Biochemist: The target is heat shock protein HspQ: MQFSETKFYIGQIINHKRFNYRGVIIDVDLSYSGTEEWYLKMAKSKPSKEQPWYYVIVNNSEIETYVAESNINIDRTGLPINHPQIYTYFDDLTSEGYILKNNNLT

The starting antibody Fv, numbered sequentially along each chain, is: VH: QVQLQESGPGLVAPSQSLSITCTVSGFPDPTGRMNWVRQPPGKGLEWLGMIFQSGYTLYNSALKSRLSISKDNSKSQVFLKMNSLHTDDTARYYCARTFFLEGFYWGQGTTVTVSS VL: DIVLTQSPASLSASVGETVTITCRASGNLFDLVAWYQQKQGKSPQLLVYYASSLADGVPSRFSGSGSGTQYSLKINSLQPDDFGSYYCQHNGRGYTFGGGTKLEIK

The two are predicted to dock like this:
Amino acid sequence: MQFSETKFYIGQIINHKRFNYRGVIIDVDLSYSGTEEWYLKMAKSKPSKEQPWYYVIVNNSEIETYVAESNINIDRTGLPINHPQIYTYFDDLTSEGYILKNNNLT
Amino acid sequence: QVQLQESGPGLVAPSQSLSITCTVSGFPDPTGRMNWVRQPPGKGLEWLGMIFQSGYTLYNSALKSRLSISKDNSKSQVFLKMNSLHTDDTARYYCARTFFLEGFYWGQGTTVTVSS
Amino acid sequence: DIVLTQSPASLSASVGETVTITCRASGNLFDLVAWYQQKQGKSPQLLVYYASSLADGVPSRFSGSGSGTQYSLKINSLQPDDFGSYYCQHNGRGYTFGGGTKLEIK
Repeated sequence: MQFSETKFYIGQIINHKRFNYRGVIIDVDLSYSGTEEWYLKMAKSKPSKEQPWYYVIVNNSEIETYVAESNINIDRTGLPINHPQIYTYFDDLTSEGYILKNNNLT
Repeated sequence: QVQLQESGPGLVAPSQSLSITCTVSGFPDPTGRMNWVRQPPGKGLEWLGMIFQSGYTLYNSALKSRLSISKDNSKSQVFLKMNSLHTDDTARYYCARTFFLEGFYWGQGTTVTVSS
Repeated sequence: DIVLTQSPASLSASVGETVTITCRASGNLFDLVAWYQQKQGKSPQLLVYYASSLADGVPSRFSGSGSGTQYSLKINSLQPDDFGSYYCQHNGRGYTFGGGTKLEIK
């Protein structure tokens, strides 16, 4: 799903500008939704809270990150994301990214 | 401090529909990632479904045909609707918020009794 | 689907004792495990997240541990206020609760 105010969408593969990792978007906040404490401790570059922030599962890892829109770009490689939760969220990889599962809890 | 308050009908007749509202306050993003969970009297916790920030929903597969979760961000509210109620749907219903990889932060719950 | 098996289902203990509750999973949980305390007639309260991180305001006599498919909650020096039910939860996609452990006064 893509909101009119966001540059990226759920299932889109992205690259982090600062840390240069690949990942896939699993959810989006239209603005920062975390605590002030988390922001001060974890958001090293201090990106604006008043932009979209994305939940991303990171390629070749077991981790999820929470990243500001200003810190990511579209991935140009099109390569799959290797993450143990990839098929928890997604069915297929297409030329436009991953297709979000239309699924119930199983 | 995040606060979650459920508001529901209390008593509902079988075959009717249940509607519960969860009102969220105390965070910049008033709804967050929201879950619904129920607990029948004397029994354990049963996850019903969730709504993502984006509006995507996931449901417990055993109940999906009867469930609908929606939200209204302008009112900081999340809604649970359950159709075709049975007496077995008698339970305490909770909304719960989570941020990122943290656990659930629960509302107070509201008791719904399904009885003739 | 991940299945969580909690043991024991019930446990009797005296004030001052140390108890351990176990949560076993049908697959790797990647430390995405939370523990909740529920007192009679109240909503659940978060004790532990990420397998071992204490939630704010939780006494240090509570501790979580484990990895992979087996996780535990330990309560040192039981207090009268600790009696109630305890639930483990996998908090990846498709949230799943363990069946619960009732901790009763001996």

Structural biologist: Every structure and outcome we discuss is computed, not measured.

Biochemist: What does heavy R97->T, in CDR-H3, do?

Structural biologist: It is expected to reduce affinity. The arginine hydrogen-bonds to the backbone of target S33, which threonine is probably too short to reach. The variant has no reliable pose, so the cause is uncertain.

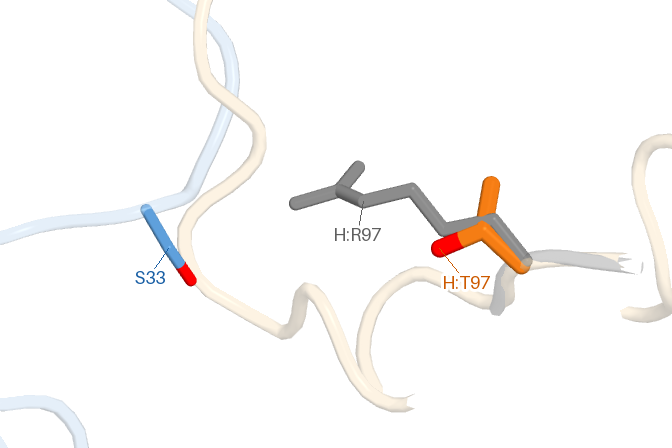
Heavy R97->T near target S33, overlaid on the earlier pose, with the old side chain gray, the new orange and target residues blue. Only one of the repeated predictions is pictured each time, with dashes for its possible hydrogen bonds; the text follows the consensus of the predictions, so the two can differ.

Biochemist: And heavy R33->Y, in CDR-H1?

Structural biologist: Computed binding goes down sharply. The arginine forms salt bridges with target D27 and E64 and rests against target Y55. The variant cannot be placed confidently, but losing a positive charge between two carboxylates is a plausible cause.

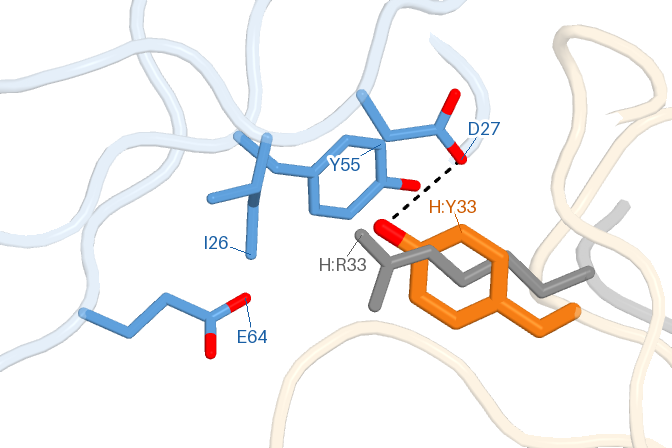
Heavy R33->Y with target I26, D27, Y55 and E64.

Biochemist: What about heavy L101->W, in CDR-H3?

Structural biologist: That is expected to reduce affinity greatly. Leucine lies against target E64, where a bulky indole may not fit, though no dependable pose confirms this.

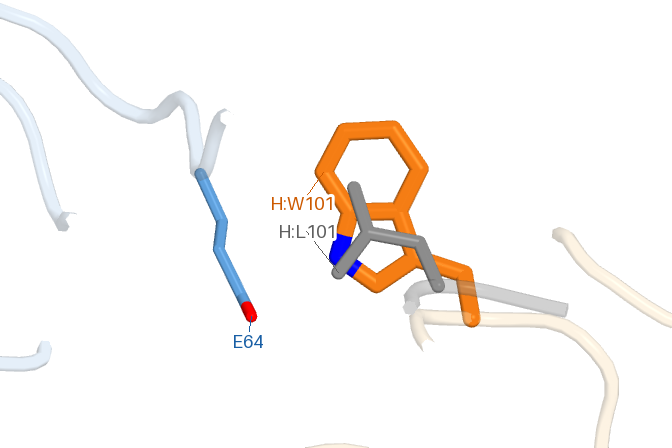
Heavy L101->W beside target E64.

Biochemist: How does heavy D29->L, in CDR-H1, fare?

Structural biologist: Computed binding goes down. The aspartate sits near the target's own D29, so removing its charge might seem helpful. The contacts don't explain the result, and the variant's placement is uncertain.

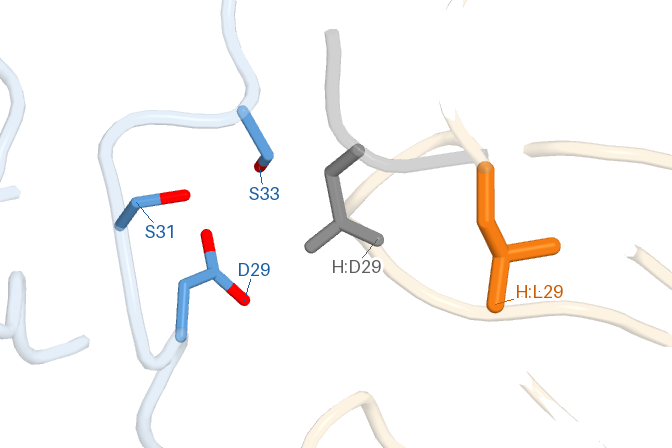
Heavy D29->L, overlaid on the earlier pose, with target D29, S31 and S33.

Biochemist: The next round combines heavy F52->G and Y56->R, in CDR-H2, with light F30->H, in CDR-L1.

Structural biologist: Together they are expected to reduce affinity severely. Heavy F52 covers target D27 and Y89, heavy Y56 meets target L100, and light F30 meets target E62. Losing so much packing may be too costly, but no convincing pose emerges and no single edit can be blamed.

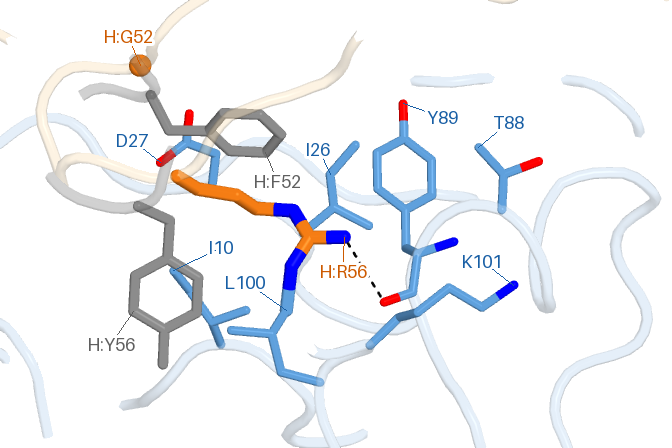
Heavy F52->G and Y56->R amid target residues including D27, Y89 and L100.

Biochemist: What happens with heavy F100->P, in CDR-H3?

Structural biologist: Computed binding goes up, making this the working design. Proline keeps phenylalanine's contacts with target Y55, E64 and T65 but gives up W38 and Y66. Meanwhile heavy F52 gains target I26, heavy F99 gains Y55, and heavy L101 gains I63. A smaller side chain perhaps lets its neighbors settle closer.

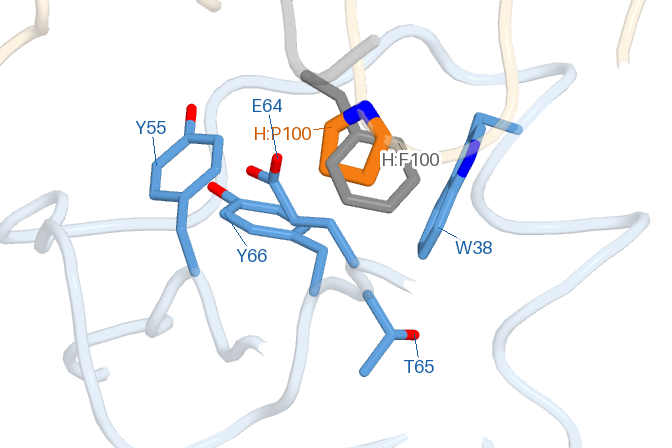
Heavy F100->P with target W38, Y55, E64, T65 and Y66.

Biochemist: And heavy F99->W with P100->L, in that same loop?

Structural biologist: The pair is expected to enhance affinity, and both are carried forward. Tryptophan retains target G34, W38, Y55 and Y66, losing S33, while leucine adds W38 to proline's contacts. Both plausibly suit this aromatic patch, though their contributions are inseparable. Light L32 gains target P84, and light G92 a backbone hydrogen bond to target T88. Heavy R97 loses its bond to target S33, so that bond alone seems dispensable.

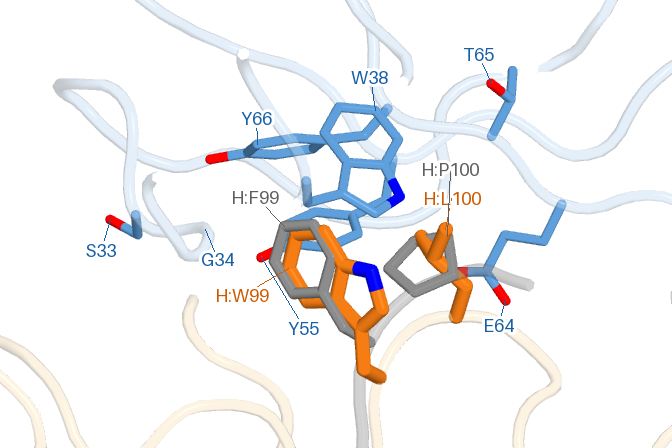
Heavy F99->W and P100->L with target residues including W38, Y55 and Y66.

Biochemist: Next come heavy S54->D and Y59->S, in CDR-H2, with light R93->L, in CDR-L3.

Structural biologist: Computed binding goes down steeply. Aspartate keeps the backbone hydrogen bond to target D27 and touches target I10, but replaces serine's side-chain bond to D27 with a like charge. Heavy 59 loses a faint contact with target N103. Light L93 gains a backbone bond to target Q85 and packing against T88 and Y89, while light G92 loses its bond to T88. Repulsion is a likely culprit, though not isolated.

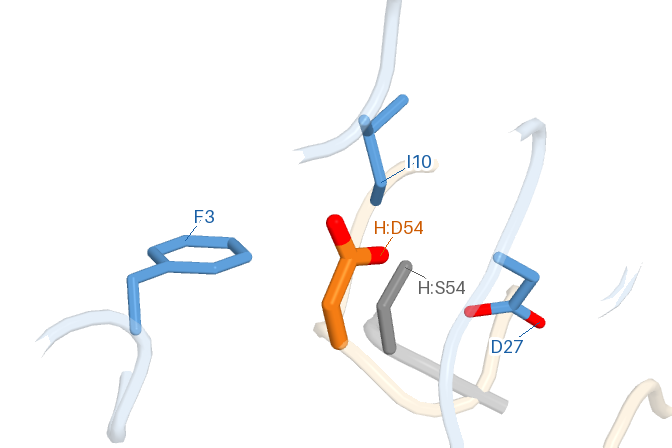
Heavy S54->D with target F3, I10 and D27.

Biochemist: What of heavy Q53->S and Y56->F, in CDR-H2, plus T98->E, in CDR-H3?

Structural biologist: These are expected to enhance affinity, and all join the working design. Serine keeps the backbone bond to target D27 and adds a hydrogen bond to target D29. Phenylalanine stays on target L100 and packs against K101, whose backbone the tyrosine hydrogen-bonds. Heavy 98 has no consistent target contact either way. The credit belongs to the set.

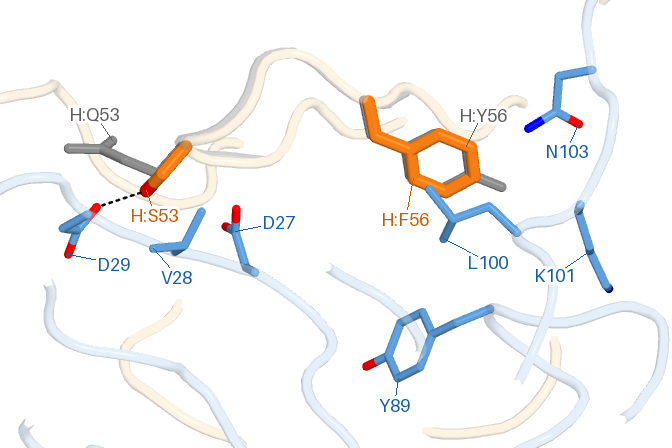
Heavy Q53->S and Y56->F with target residues including D27, D29, L100 and K101.

Biochemist: And heavy F52->N alone?

Structural biologist: Computed binding goes up, so it stays. Phenylalanine touches target I26, D27 and Y89; asparagine keeps only D27 but hydrogen-bonds to it. Heavy F56 takes up packing on target Y89 as heavy L58 loses it. An amide donor probably suits the carboxylate better than a ring does.

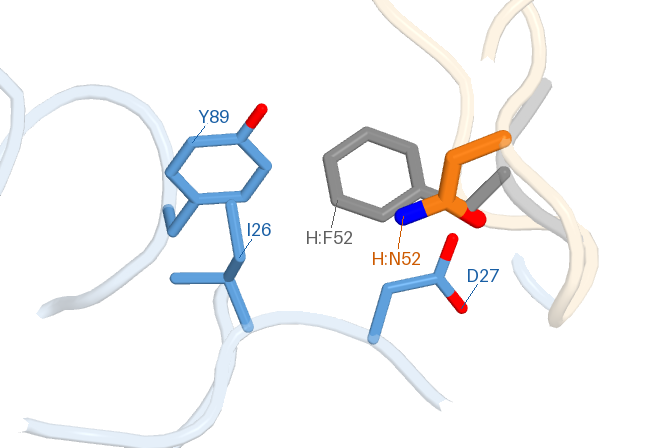
Heavy F52->N with target I26, D27 and Y89.

Biochemist: How about light F30->Y?

Structural biologist: Computed binding holds about level, so the working design stands. Phenylalanine touches target E62 and P84, tyrosine only P84, and the hydroxyl finds no target partner.

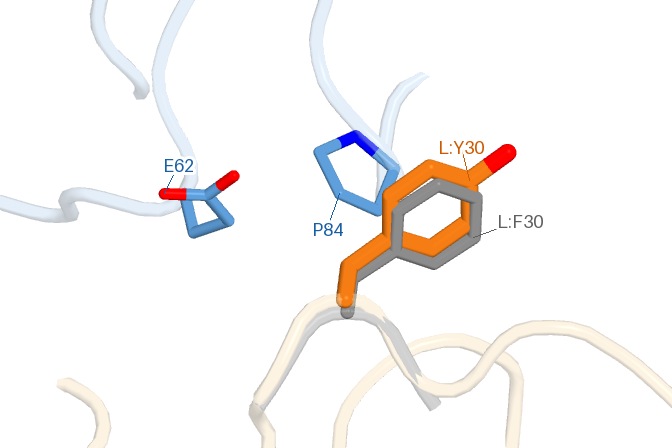
Light F30->Y with target E62 and P84.

Biochemist: And light F30->V?

Structural biologist: Expected affinity is essentially unchanged, and phenylalanine remains. Valine reaches both target E62 and P84, suggesting that this position needs no ring.

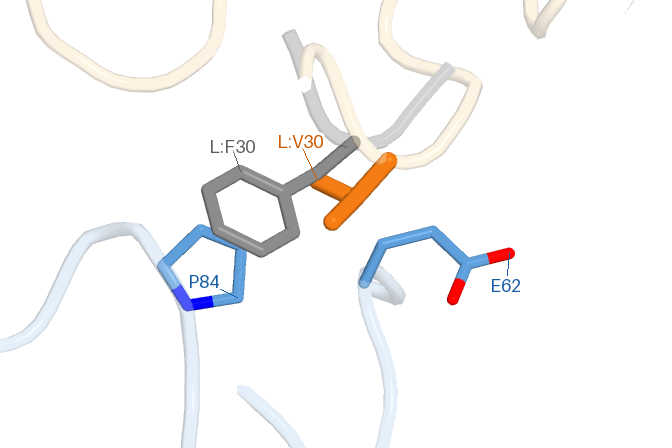
Light F30->V with target E62 and P84.

Biochemist: What about heavy S53->N with T57->F, both in CDR-H2?

Structural biologist: Computed binding barely moves, and neither is kept. Asparagine reproduces serine's bonds to target D27 and D29. Phenylalanine lies along target N103 through T106, a stretch threonine only grazes, and heavy N52 gains a bond to target I26's backbone. Contact with the target's tail may be worth little, perhaps because chain ends are often mobile.

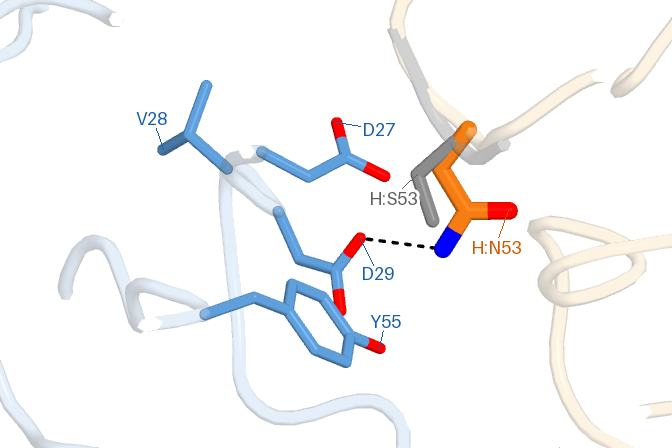
Heavy S53->N with target D27, V28, D29 and Y55.

Biochemist: Next is heavy G32->H, in CDR-H1.

Structural biologist: Expected affinity stays about the same, so glycine remains. It just brushes target Y55, whereas histidine hydrogen-bonds to the backbone of target S33. That bond may merely replace one to water.

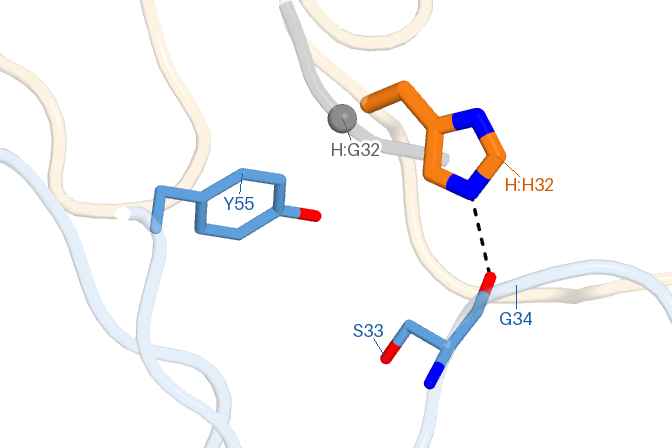
Heavy G32->H with target S33, G34 and Y55.

Biochemist: And heavy P28->Q, in the same loop?

Structural biologist: Computed binding is steady, and proline stays. It rests on target T35, while glutamine only skims G34, so this contact appears to contribute little.

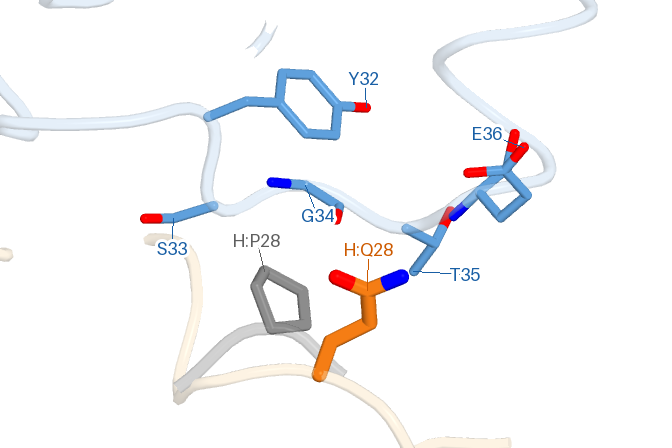
Heavy P28->Q beside target Y32 through E36.

Biochemist: What does heavy S53->R do?

Structural biologist: It leaves expected affinity much as it is, and is not adopted. Arginine keeps the backbone bond to target D27 and turns the hydrogen bond with target D29 into a salt bridge. The cost of desolvating and ordering a long charged side chain may cancel the benefit.

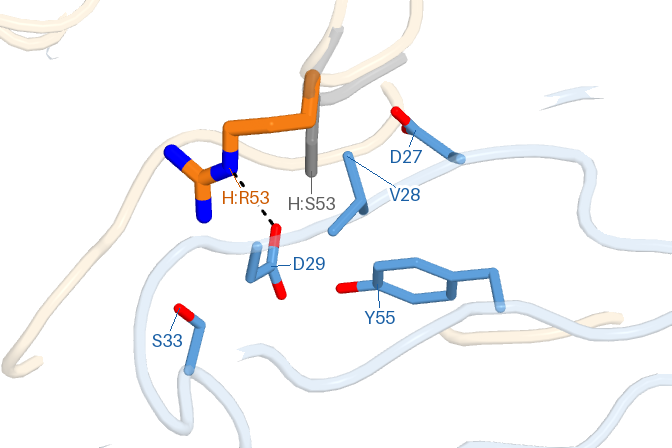
Heavy S53->R with target residues including D27 and D29.

Biochemist: And heavy F27->P, in CDR-H1, with heavy S54->I and light G92->Y, in CDR-L3?

Structural biologist: Computed binding is roughly unchanged, so none is retained. Heavy 27 has no lasting target contact either way. Isoleucine keeps the backbone bond to target D27, trading serine's side-chain bond for packing on target I10, D27 and L105. Tyrosine exchanges glycine's backbone bonds to target Q85 and T88 for packing on P84. Elsewhere, heavy S53 adds a bond to target D27, heavy R97 regains target S33, and light L32 loses target E62. Gains and losses may balance.

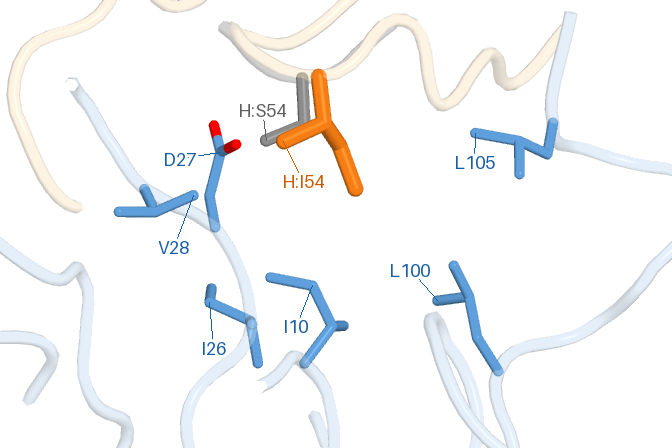
Heavy S54->I with target residues including I10, D27 and L105.

Biochemist: Which design is best overall?

Structural biologist: The working design from round ten, carrying heavy F52->N, Q53->S, Y56->F, T98->E, F99->W and F100->L. It is confidently placed, with computed binding far above the start.

Its sequence is: VH: QVQLQESGPGLVAPSQSLSITCTVSGFPDPTGRMNWVRQPPGKGLEWLGMINSSGFTLYNSALKSRLSISKDNSKSQVFLKMNSLHTDDTARYYCAREWLLEGFYWGQGTTVTVSS VL: DIVLTQSPASLSASVGETVTITCRASGNLFDLVAWYQQKQGKSPQLLVYYASSLADGVPSRFSGSGSGTQYSLKINSLQPDDFGSYYCQHNGRGYTFGGGTKLEIK

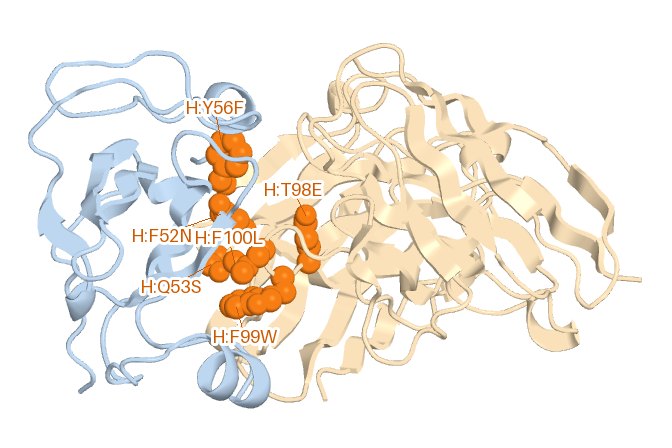
The final complex, target pale blue and binder pale orange, with side chains that differ from the start as orange spheres.

Biochemist: So what does this target want from a binder?

Structural biologist: The predictions favor hydrogen-bond donors facing its acidic strands: heavy N52, S53 and S54 around target D27 and D29, and positively charged heavy R33 at target E64. They favor hydrophobic packing on target W38, Y55 and Y66, supplied by heavy W99 and the nonaromatic L100, with leucine at heavy 101. Heavy M50 and F56 cover target Y89, with F56 also reaching L100. Light 30, by target P84, tolerates several side chains, and extra bonds at heavy 32 or 53 bring no clear predicted gain.

They argue against tyrosine at heavy 33, tryptophan at heavy 101, threonine at heavy 97 and leucine at heavy 29. Less certainly, they also disfavor removing several aromatic contacts at once or placing a negative charge beside target D27.